Researcher: The target is a protein-tyrosine phosphatase family protein from Comamonadaceae: MLKSVEFMSLKAVKSVVPTNGVAVISIHDSSTARDLPTFSGFFDVLRVNMLDVCEEHVGLMPGAWSDEPTLEQHFQYCALSDNFVPSLSHAHAIRSFVDRLHAHTDRLDLLVHCSAGVSRSAGVACWAGQYLGVKLLDRANVGLGEANPRIIRLLNSLPRQ

The starting minibinder is: SEMSPEQKEAMEVYLLEKIEIIKKRKKFWERKAAEGVKSVPVLQVNPDGTISNHLSVEEILRRLSAKEKKYEEELRKLRQ

This is the structural model for those sequences.
């Protein structure tokens, strides 16, 4: 079962010594994909291609974008090929990964990283800590002020099991 | 209150990435304007609270430029 969730930058996660007591959610976009480590030696790794954007960044109301964009809608929303705005598919993948780890008999810690450790990883970790009722760690003391709100909304919209 | 070196580094990476994304989006929409595209279908709330199903390319560029200036000012303050 998961006993803690921590969010951090790519630079910080590269300094973590892999261990079989730790699982990773690795959040990237096309600009950071080539800088990712292999994450060999961790218990498990989920890789998420998810751009740090939301409706609020362009003056739109929460929910103005589709929760499950088509490829054309992804391009219209972010104007960047090979990048994806946060979606229900991302939320389901993250939720399923977290649920599998929490059901595991061994005690595990979860690390969530993105590039800066400010927005995408903060949003996922904030949700995961509250969803599981486990400790949230922010050792860089970045805070949650810039956590991506669309990511949190999508994860919160999933039915509880 | 004073930011730690770790907080400043994280915020600088964040702001630089946001600015780069905005610059790429502006270039895309500038090309669309040059091709004659005037608006796109998007659900949005106007400043007066009404709802529209379209947004002009000119307004998209204005909003992107305003956001870029905001992030650039935050970055400047961070580096003082």
């Amino acid at each position: 079962m998961l006993k803690s969730v921590e969010f951090m930058s790519l630079k910080a996660v590269k300094s973590v010594v892999p261990t079989n007591g730790v699982a990773v959610i690795s959040i990237h976009d096309s600009s950071t994909a080539r800088d990712l480590p292999t994450f060999s030696g961790f218990f498990d790794v989920l890789r998420v291609n998810m751009l740090d954007v939301c409706e609020e960044h362009v003056g739109l109301m929460p929910g103005a974008w589709s929760d499950e964009p088509t490829l054309e809608q992804h391009f219209q929303y972010c104007a960047l090929s090979d990048n994806f705005v946060p979606s229900l598919s991302h939320a389901h993948a993250i939720r399923s990964f977290v649920d599998r780890l929490h059901a595991h008999t061994d005690r595990l810690d979860l690390l969530v990283h993105c590039s800066a450790g400010v927005s995408r990883s903060a949003g996922v970790a904030c949700w995961a800590g509250q969803y599981l009722g486990v400790k949230l760690l922010d050792r860089a003391n970045v805070g949650l002020g810039e956590a991506n709100p669309r990511i949190i909304r999508l994860l919160n919209s999933l039915p509880r099991q | 209150s004073e930011m730690s070196p770790e907080q400043k580094e994280a915020m600088e990476v964040y702001l630089l990435e946001k600015i780069e994304i905005i610059k790429k989006r502006k270039k895309f929409w500038e090309r669309k304007a040059a091709e004659g595209v005037k608006s796109v279908p998007v659900l949005q709330v106007n400043p007066d609270g009404t709802i529209s199903n379209h947004l002009s390319v000119e307004e998209i560029l204005r909003r992107l430029s305003a956001k870029e200036k905001k992030y650039e000012e935050e970055l400047r303050k961070l580096r003082q």

Modeller: All structures and binding outcomes here are computational estimates, and none has been measured.

Researcher: Binder Gln7, in the first helix, rests on target Asn141 and hydrogen-bonds to its backbone. After Gln7 to Ala, how well does this binder bind?

Modeller: Probably better than before, so this becomes the reference. Ala7 packs on target Val142, while binder Ser4 and Glu6 reach target Ala140. A smaller side chain may let this end of the helix settle against the target loop.

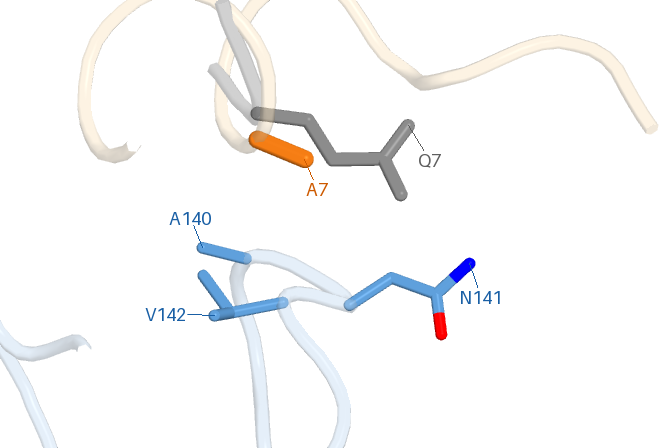
Gln7 to Ala beside target Ala140, Asn141 and Val142, with the old side chain gray, the new one orange and target residues blue. Dashes in these pictures mark polar contacts in a single prediction; some don't hold up in repeat predictions, and the text doesn't count them.

Researcher: Give me a call on Glu17 to Trp, Arg25 to Ser and Leu43 to Gln: keep, cut, or indifferent? Glu17 hydrogen-bonds to target Ser115, Arg25 holds target Tyr77's backbone and Ala79, and Leu43 grazes target Leu60 and Ala64.

Modeller: Cut; predicted binding worsens greatly. The binder shifts, with Trp17 meeting target Leu51 and Asp52, Ser25 on target Val58, and Gln43 making no lasting contact. Losing the original hydrogen bonds may matter, but the edits are entangled.

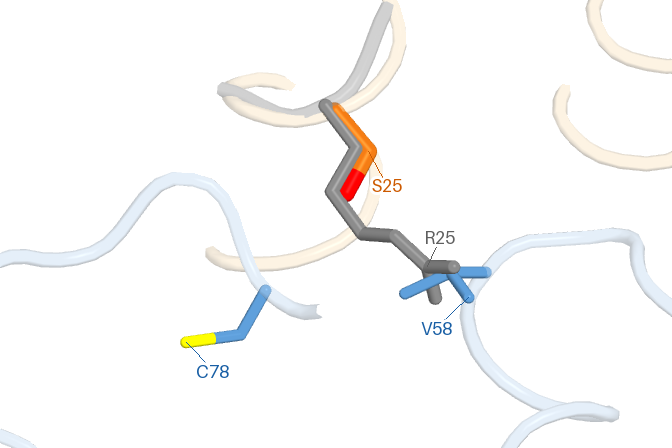
Arg25 to Ser near target Val58 and Cys78, with the old binder laid onto the new pose.

Researcher: Binder Tyr14 lies against target Val118, Ser119 and Glu146, hydrogen-bonding to that glutamate. Statement: Tyr14 to Ile would impair recognition of the target. True?

Modeller: True, predicted recognition is severely impaired. Ile14 touches only target Ala116 and Val118. It probably lacks both the ring's reach and the hydroxyl that pairs with the carboxylate. Tyr14 stays.

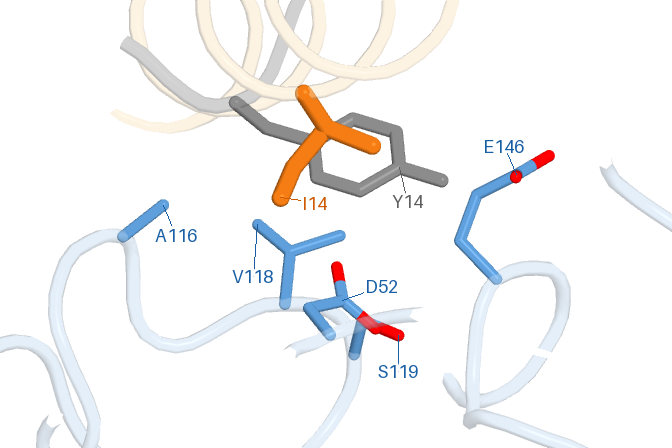
Tyr14 to Ile among target Ala116, Val118, Ser119 and Glu146.

Researcher: Take Glu17 to Trp alone, replacing the partner of target Ser115. Does this variant represent an improvement in binding?

Modeller: No, a large predicted regression, so Glu17 stays. Trp17 loses the hydrogen bond and only brushes target Asp29 and Ser31. A bulky ring seems a poor substitute for a hydrogen-bond acceptor, and this edit could account for the earlier triple's decline.

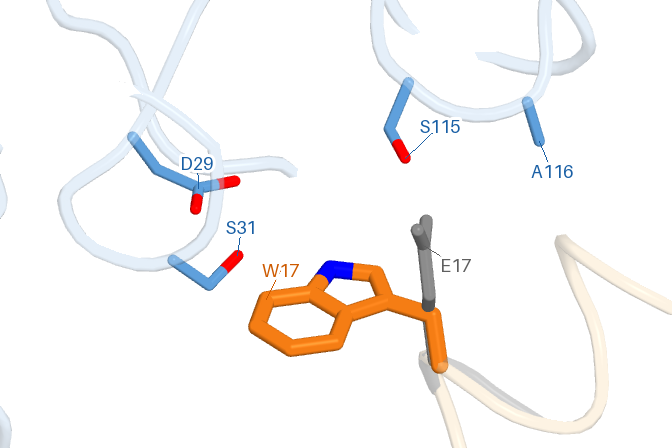
Glu17 to Trp near target Asp29, Ser31 and Ser115.

Researcher: Binder Val13 sits on target Ala116, while strand residues Pro41 and Val45 skim target Gln76 and pack on target Met61, respectively. How is binding after Val13 to Glu, Pro41 to Val and Val45 to Ala?

Modeller: Probably about as good as before, and the reference stands. Glu13 keeps the packing and hydrogen-bonds to target Ser115. Val41 bonds to target Gln76 through its backbone NH, which proline lacks, while Ala45 loses contact. Gains and losses may cancel.

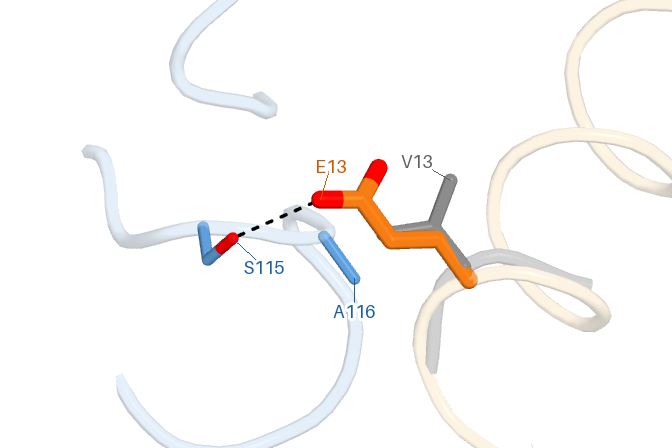
Val13 to Glu beside target Ser115 and Ala116.

Researcher: Keep, cut, or indifferent on Ser4 to Gln, Tyr14 to Ile and Trp29 to His? Ser4 bonds to target Ala140's backbone, Tyr14 to target Glu146, and Trp29 leans on target Gln76.

Modeller: Cut; expected binding falls steeply. Gln4 merely packs on target Ala140, His29 disengages, and Ile14 again misses target Glu146. Ile14 alone gives a large predicted loss, so this says little about the other two.

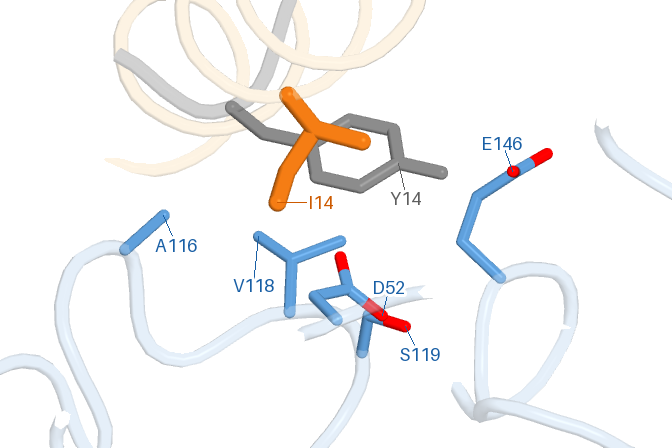
Tyr14 to Ile with target Asp52, Ala116, Val118, Ser119 and Glu146.

Researcher: Binder Lys18 forms a salt bridge with target Asp52 and hydrogen-bonds to its backbone and to target His57. Lys18 to Arg would impair recognition. True?

Modeller: Not true; modelled recognition stays steady, and Lys18 remains. Arg18 keeps both links to target Asp52 and packs on His57. Either long, positive side chain appears to serve.

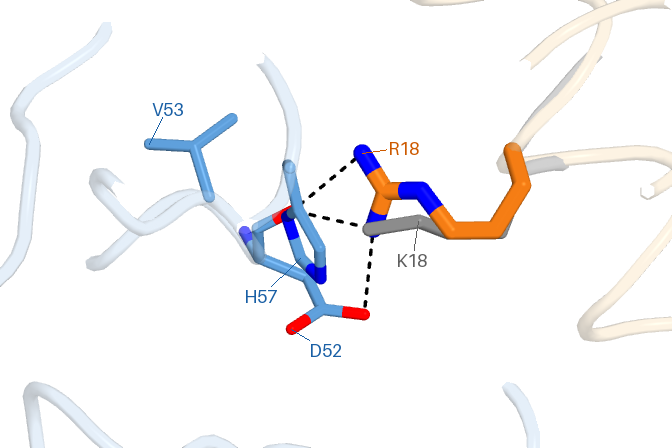
Lys18 to Arg beside target Asp52, Val53 and His57.

Researcher: Binder Phe28 packs on target Phe75 and Ala79, Gln44 rests on target Leu60, and Glu74, in the second helix, has no regular partner. Do Phe28 to Tyr, Gln44 to Asn and Glu74 to Arg improve binding?

Modeller: Yes, a predicted improvement, and all three enter the reference. Tyr28 keeps the aromatic packing, Asn44 lets go, and Arg74 forms a salt bridge with target Glu146. Binder Leu43 also reaches target Met61. The charge reversal is a plausible cause, though it is not isolated.

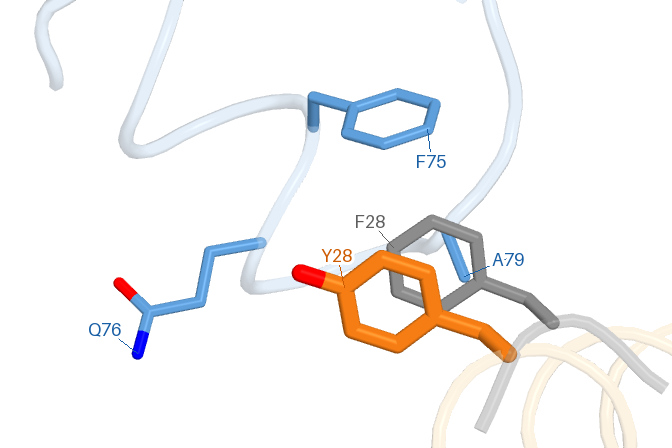
Phe28 to Tyr against target Phe75, Gln76 and Ala79.

Researcher: In this reference, binder Lys18 still engages target Asp52 and His57. How well does it bind after Lys18 to Arg?

Modeller: Probably about as well as before. Arg18 reproduces the lysine's salt bridge, hydrogen bonds and packing, apparently adding nothing. The edit is not carried forward.

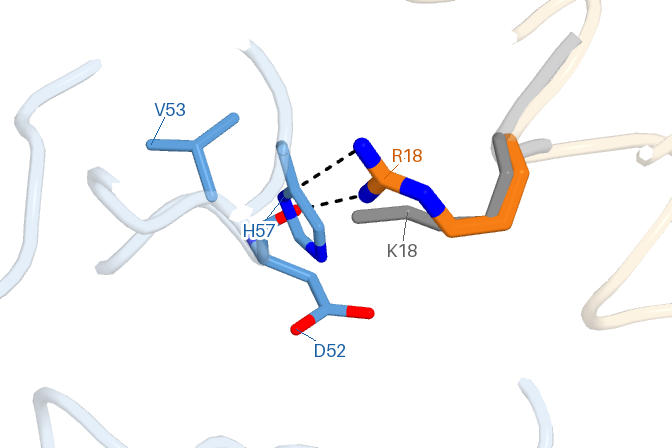
Lys18 to Arg with target Asp52, Val53 and His57.

Researcher: Your call on Ala7 to Met, Ala10 to Leu and Val42 to Ile? Ala7 sits on target Val142, Ala10 lightly touches target Ala116, Val118 and Val142, and loop residue Val42 packs on target Leu60.

Modeller: Cut; predicted binding worsens. Met7 and Ile42 keep the same partners, Leu10 makes only glancing contacts, and binder Ser4 loses its bond to target Ala140. Extra bulk may nudge the helix's start away, though no single edit can be blamed.

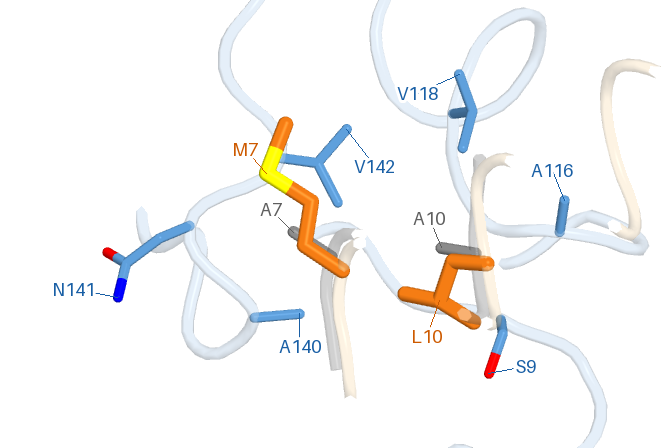
Ala7 to Met and Ala10 to Leu near target Ala116, Val118, Ala140 and Val142.

Researcher: Binder Ala7 touches target Val142, Glu9 has a salt bridge with target Lys11, and Leu43 packs on target Met61. Ala7 to Gly, Glu9 to Trp and Leu43 to Met would impair recognition. True?

Modeller: Not true; computed recognition holds level, leaving the reference unchanged. Gly7 and Met43 only skim the target, while Trp9 packs on target Ser9 and Lys11. The salt bridge looks dispensable, at least with that packing in its place.

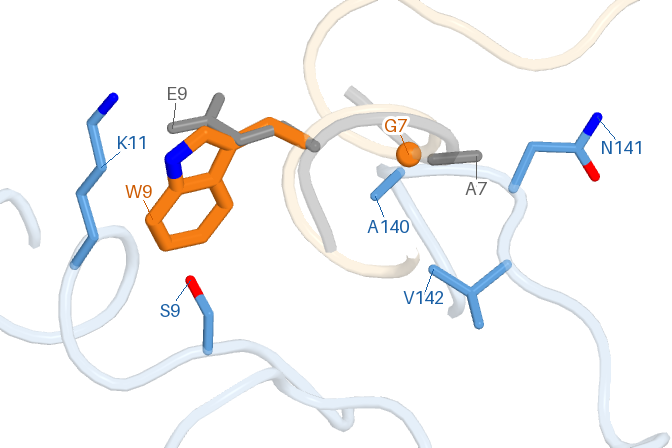
Ala7 to Gly and Glu9 to Trp near target Ser9, Lys11, Ala140 and Val142.

Researcher: Binder Val42 rests on target Leu60. Is Val42 to Ile, by itself, an improvement?

Modeller: No; predicted binding is neither better nor worse, so it is not adopted here. Ile42 packs on the same leucine, and binder Arg63 meets target Gly59. This nonpolar patch seems to accept either branched side chain.

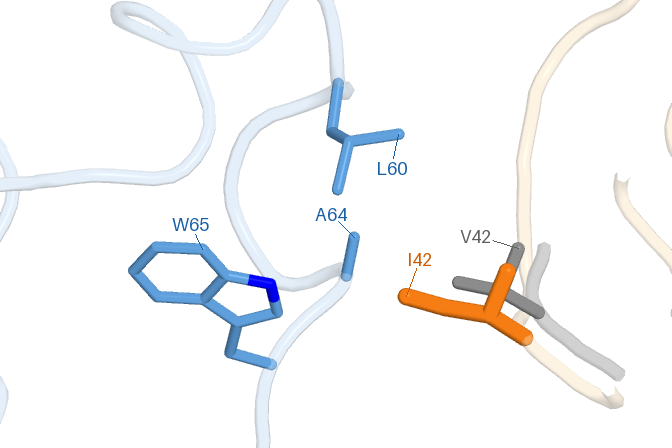
Val42 to Ile near target Leu60, Ala64 and Trp65.

Researcher: Binder Arg25 lies on target Val58 and bonds to target Tyr77's backbone, Glu30 has no stable contact, and Val42 touches target Leu60. How is binding after Arg25 to Gln, Glu30 to Arg and Val42 to Ile?

Modeller: Probably better than before, making this the reference. Gln25 packs on target Ala79, Arg30 has no partner, and Ile42 stays on target Leu60. Since Ile42 alone changes little, the gain may involve the other two, but the contacts don't explain it.

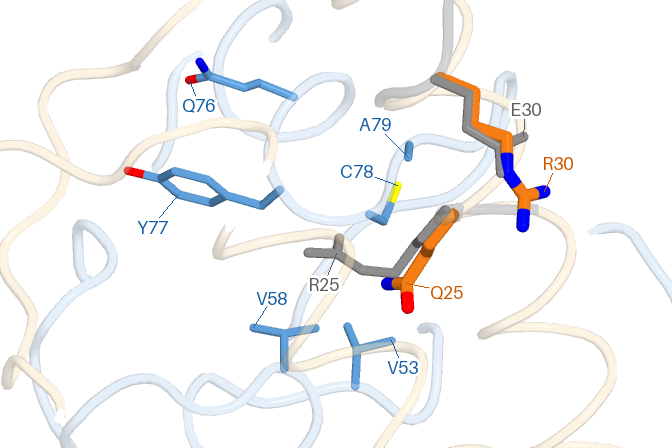
Arg25 to Gln and Glu30 to Arg, with target Val58, Tyr77 and Ala79.

Researcher: Keep, cut, or indifferent on Lys18 to His, Val40 to Ile and Ile42 to Met? Lys18 holds target Asp52 and His57, Val40 grazes target Gln76, and Ile42 sits on target Leu60.

Modeller: Indifferent; expected binding is flat, and the reference stays. His18 hydrogen-bonds to target Asp52 without a salt bridge. Ile40 packs on target Gln76, and Met42 spreads across target Leu60, Trp65 and Tyr77. Broader packing may offset the lost charge pair.

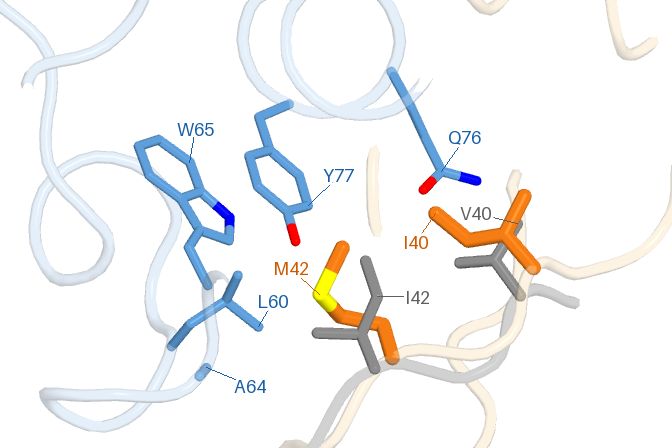
Ile42 to Met and Val40 to Ile near target Leu60, Trp65, Gln76 and Tyr77.

Researcher: Binder Glu6 packs on target Ala140, Met11 on target Val118 and Glu146, and Gln25 on target Ala79. Glu6 to Asp, Met11 to Glu and Gln25 to Lys would impair recognition. True?

Modeller: True, predicted recognition drops sharply, so all three are discarded. Asp6 keeps its contact and Lys25 barely reaches the target. Glu11 trades nonpolar packing for a negative charge beside target Glu146. That repulsion is the likeliest cause, though not tested separately.

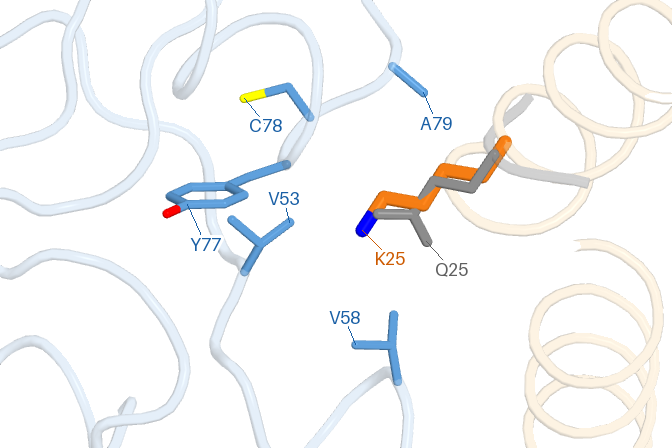
Gln25 to Lys near target Val53, Val58, Tyr77 and Ala79.

Researcher: Which design comes out best?

Modeller: The one carrying Ala7, Gln25, Tyr28, Arg30, Ile42, Asn44 and Arg74, predicted to bind far better than the start: SEMSPEAKEAMEVYLLEKIEIIKKQKKYWRRKAAEGVKSVPILNVNPDGTISNHLSVEEILRRLSAKEKKYEERLRKLRQ

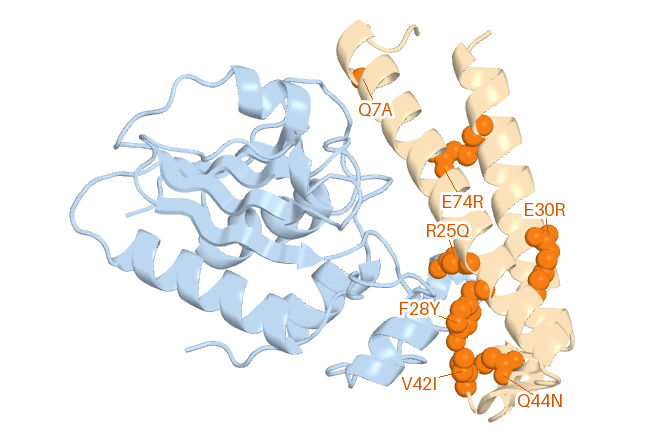
The final complex, target pale blue and binder pale orange, with side chains that differ from the start as orange spheres.

Researcher: What does this target want from a binder?

Modeller: The predictions most clearly favor binder Tyr14, reaching across target Val118 to Glu146, and Glu17, bonding to target Ser115. They also favor a small residue at binder position 7 and accept Lys or Arg at 18, facing target Asp52.

Combined edits suggest keeping nonpolar Met11 and positive Arg74 near target Glu146. The best model also has an aromatic ring at binder position 28, against target Phe75, and nonpolar side chains at 42, 43 and 45, over target Leu60 and Met61.

The predictions argue against Ile at 14 and Trp at 17 and, less firmly, against added bulk at 7 and 10 or a negative charge at 11.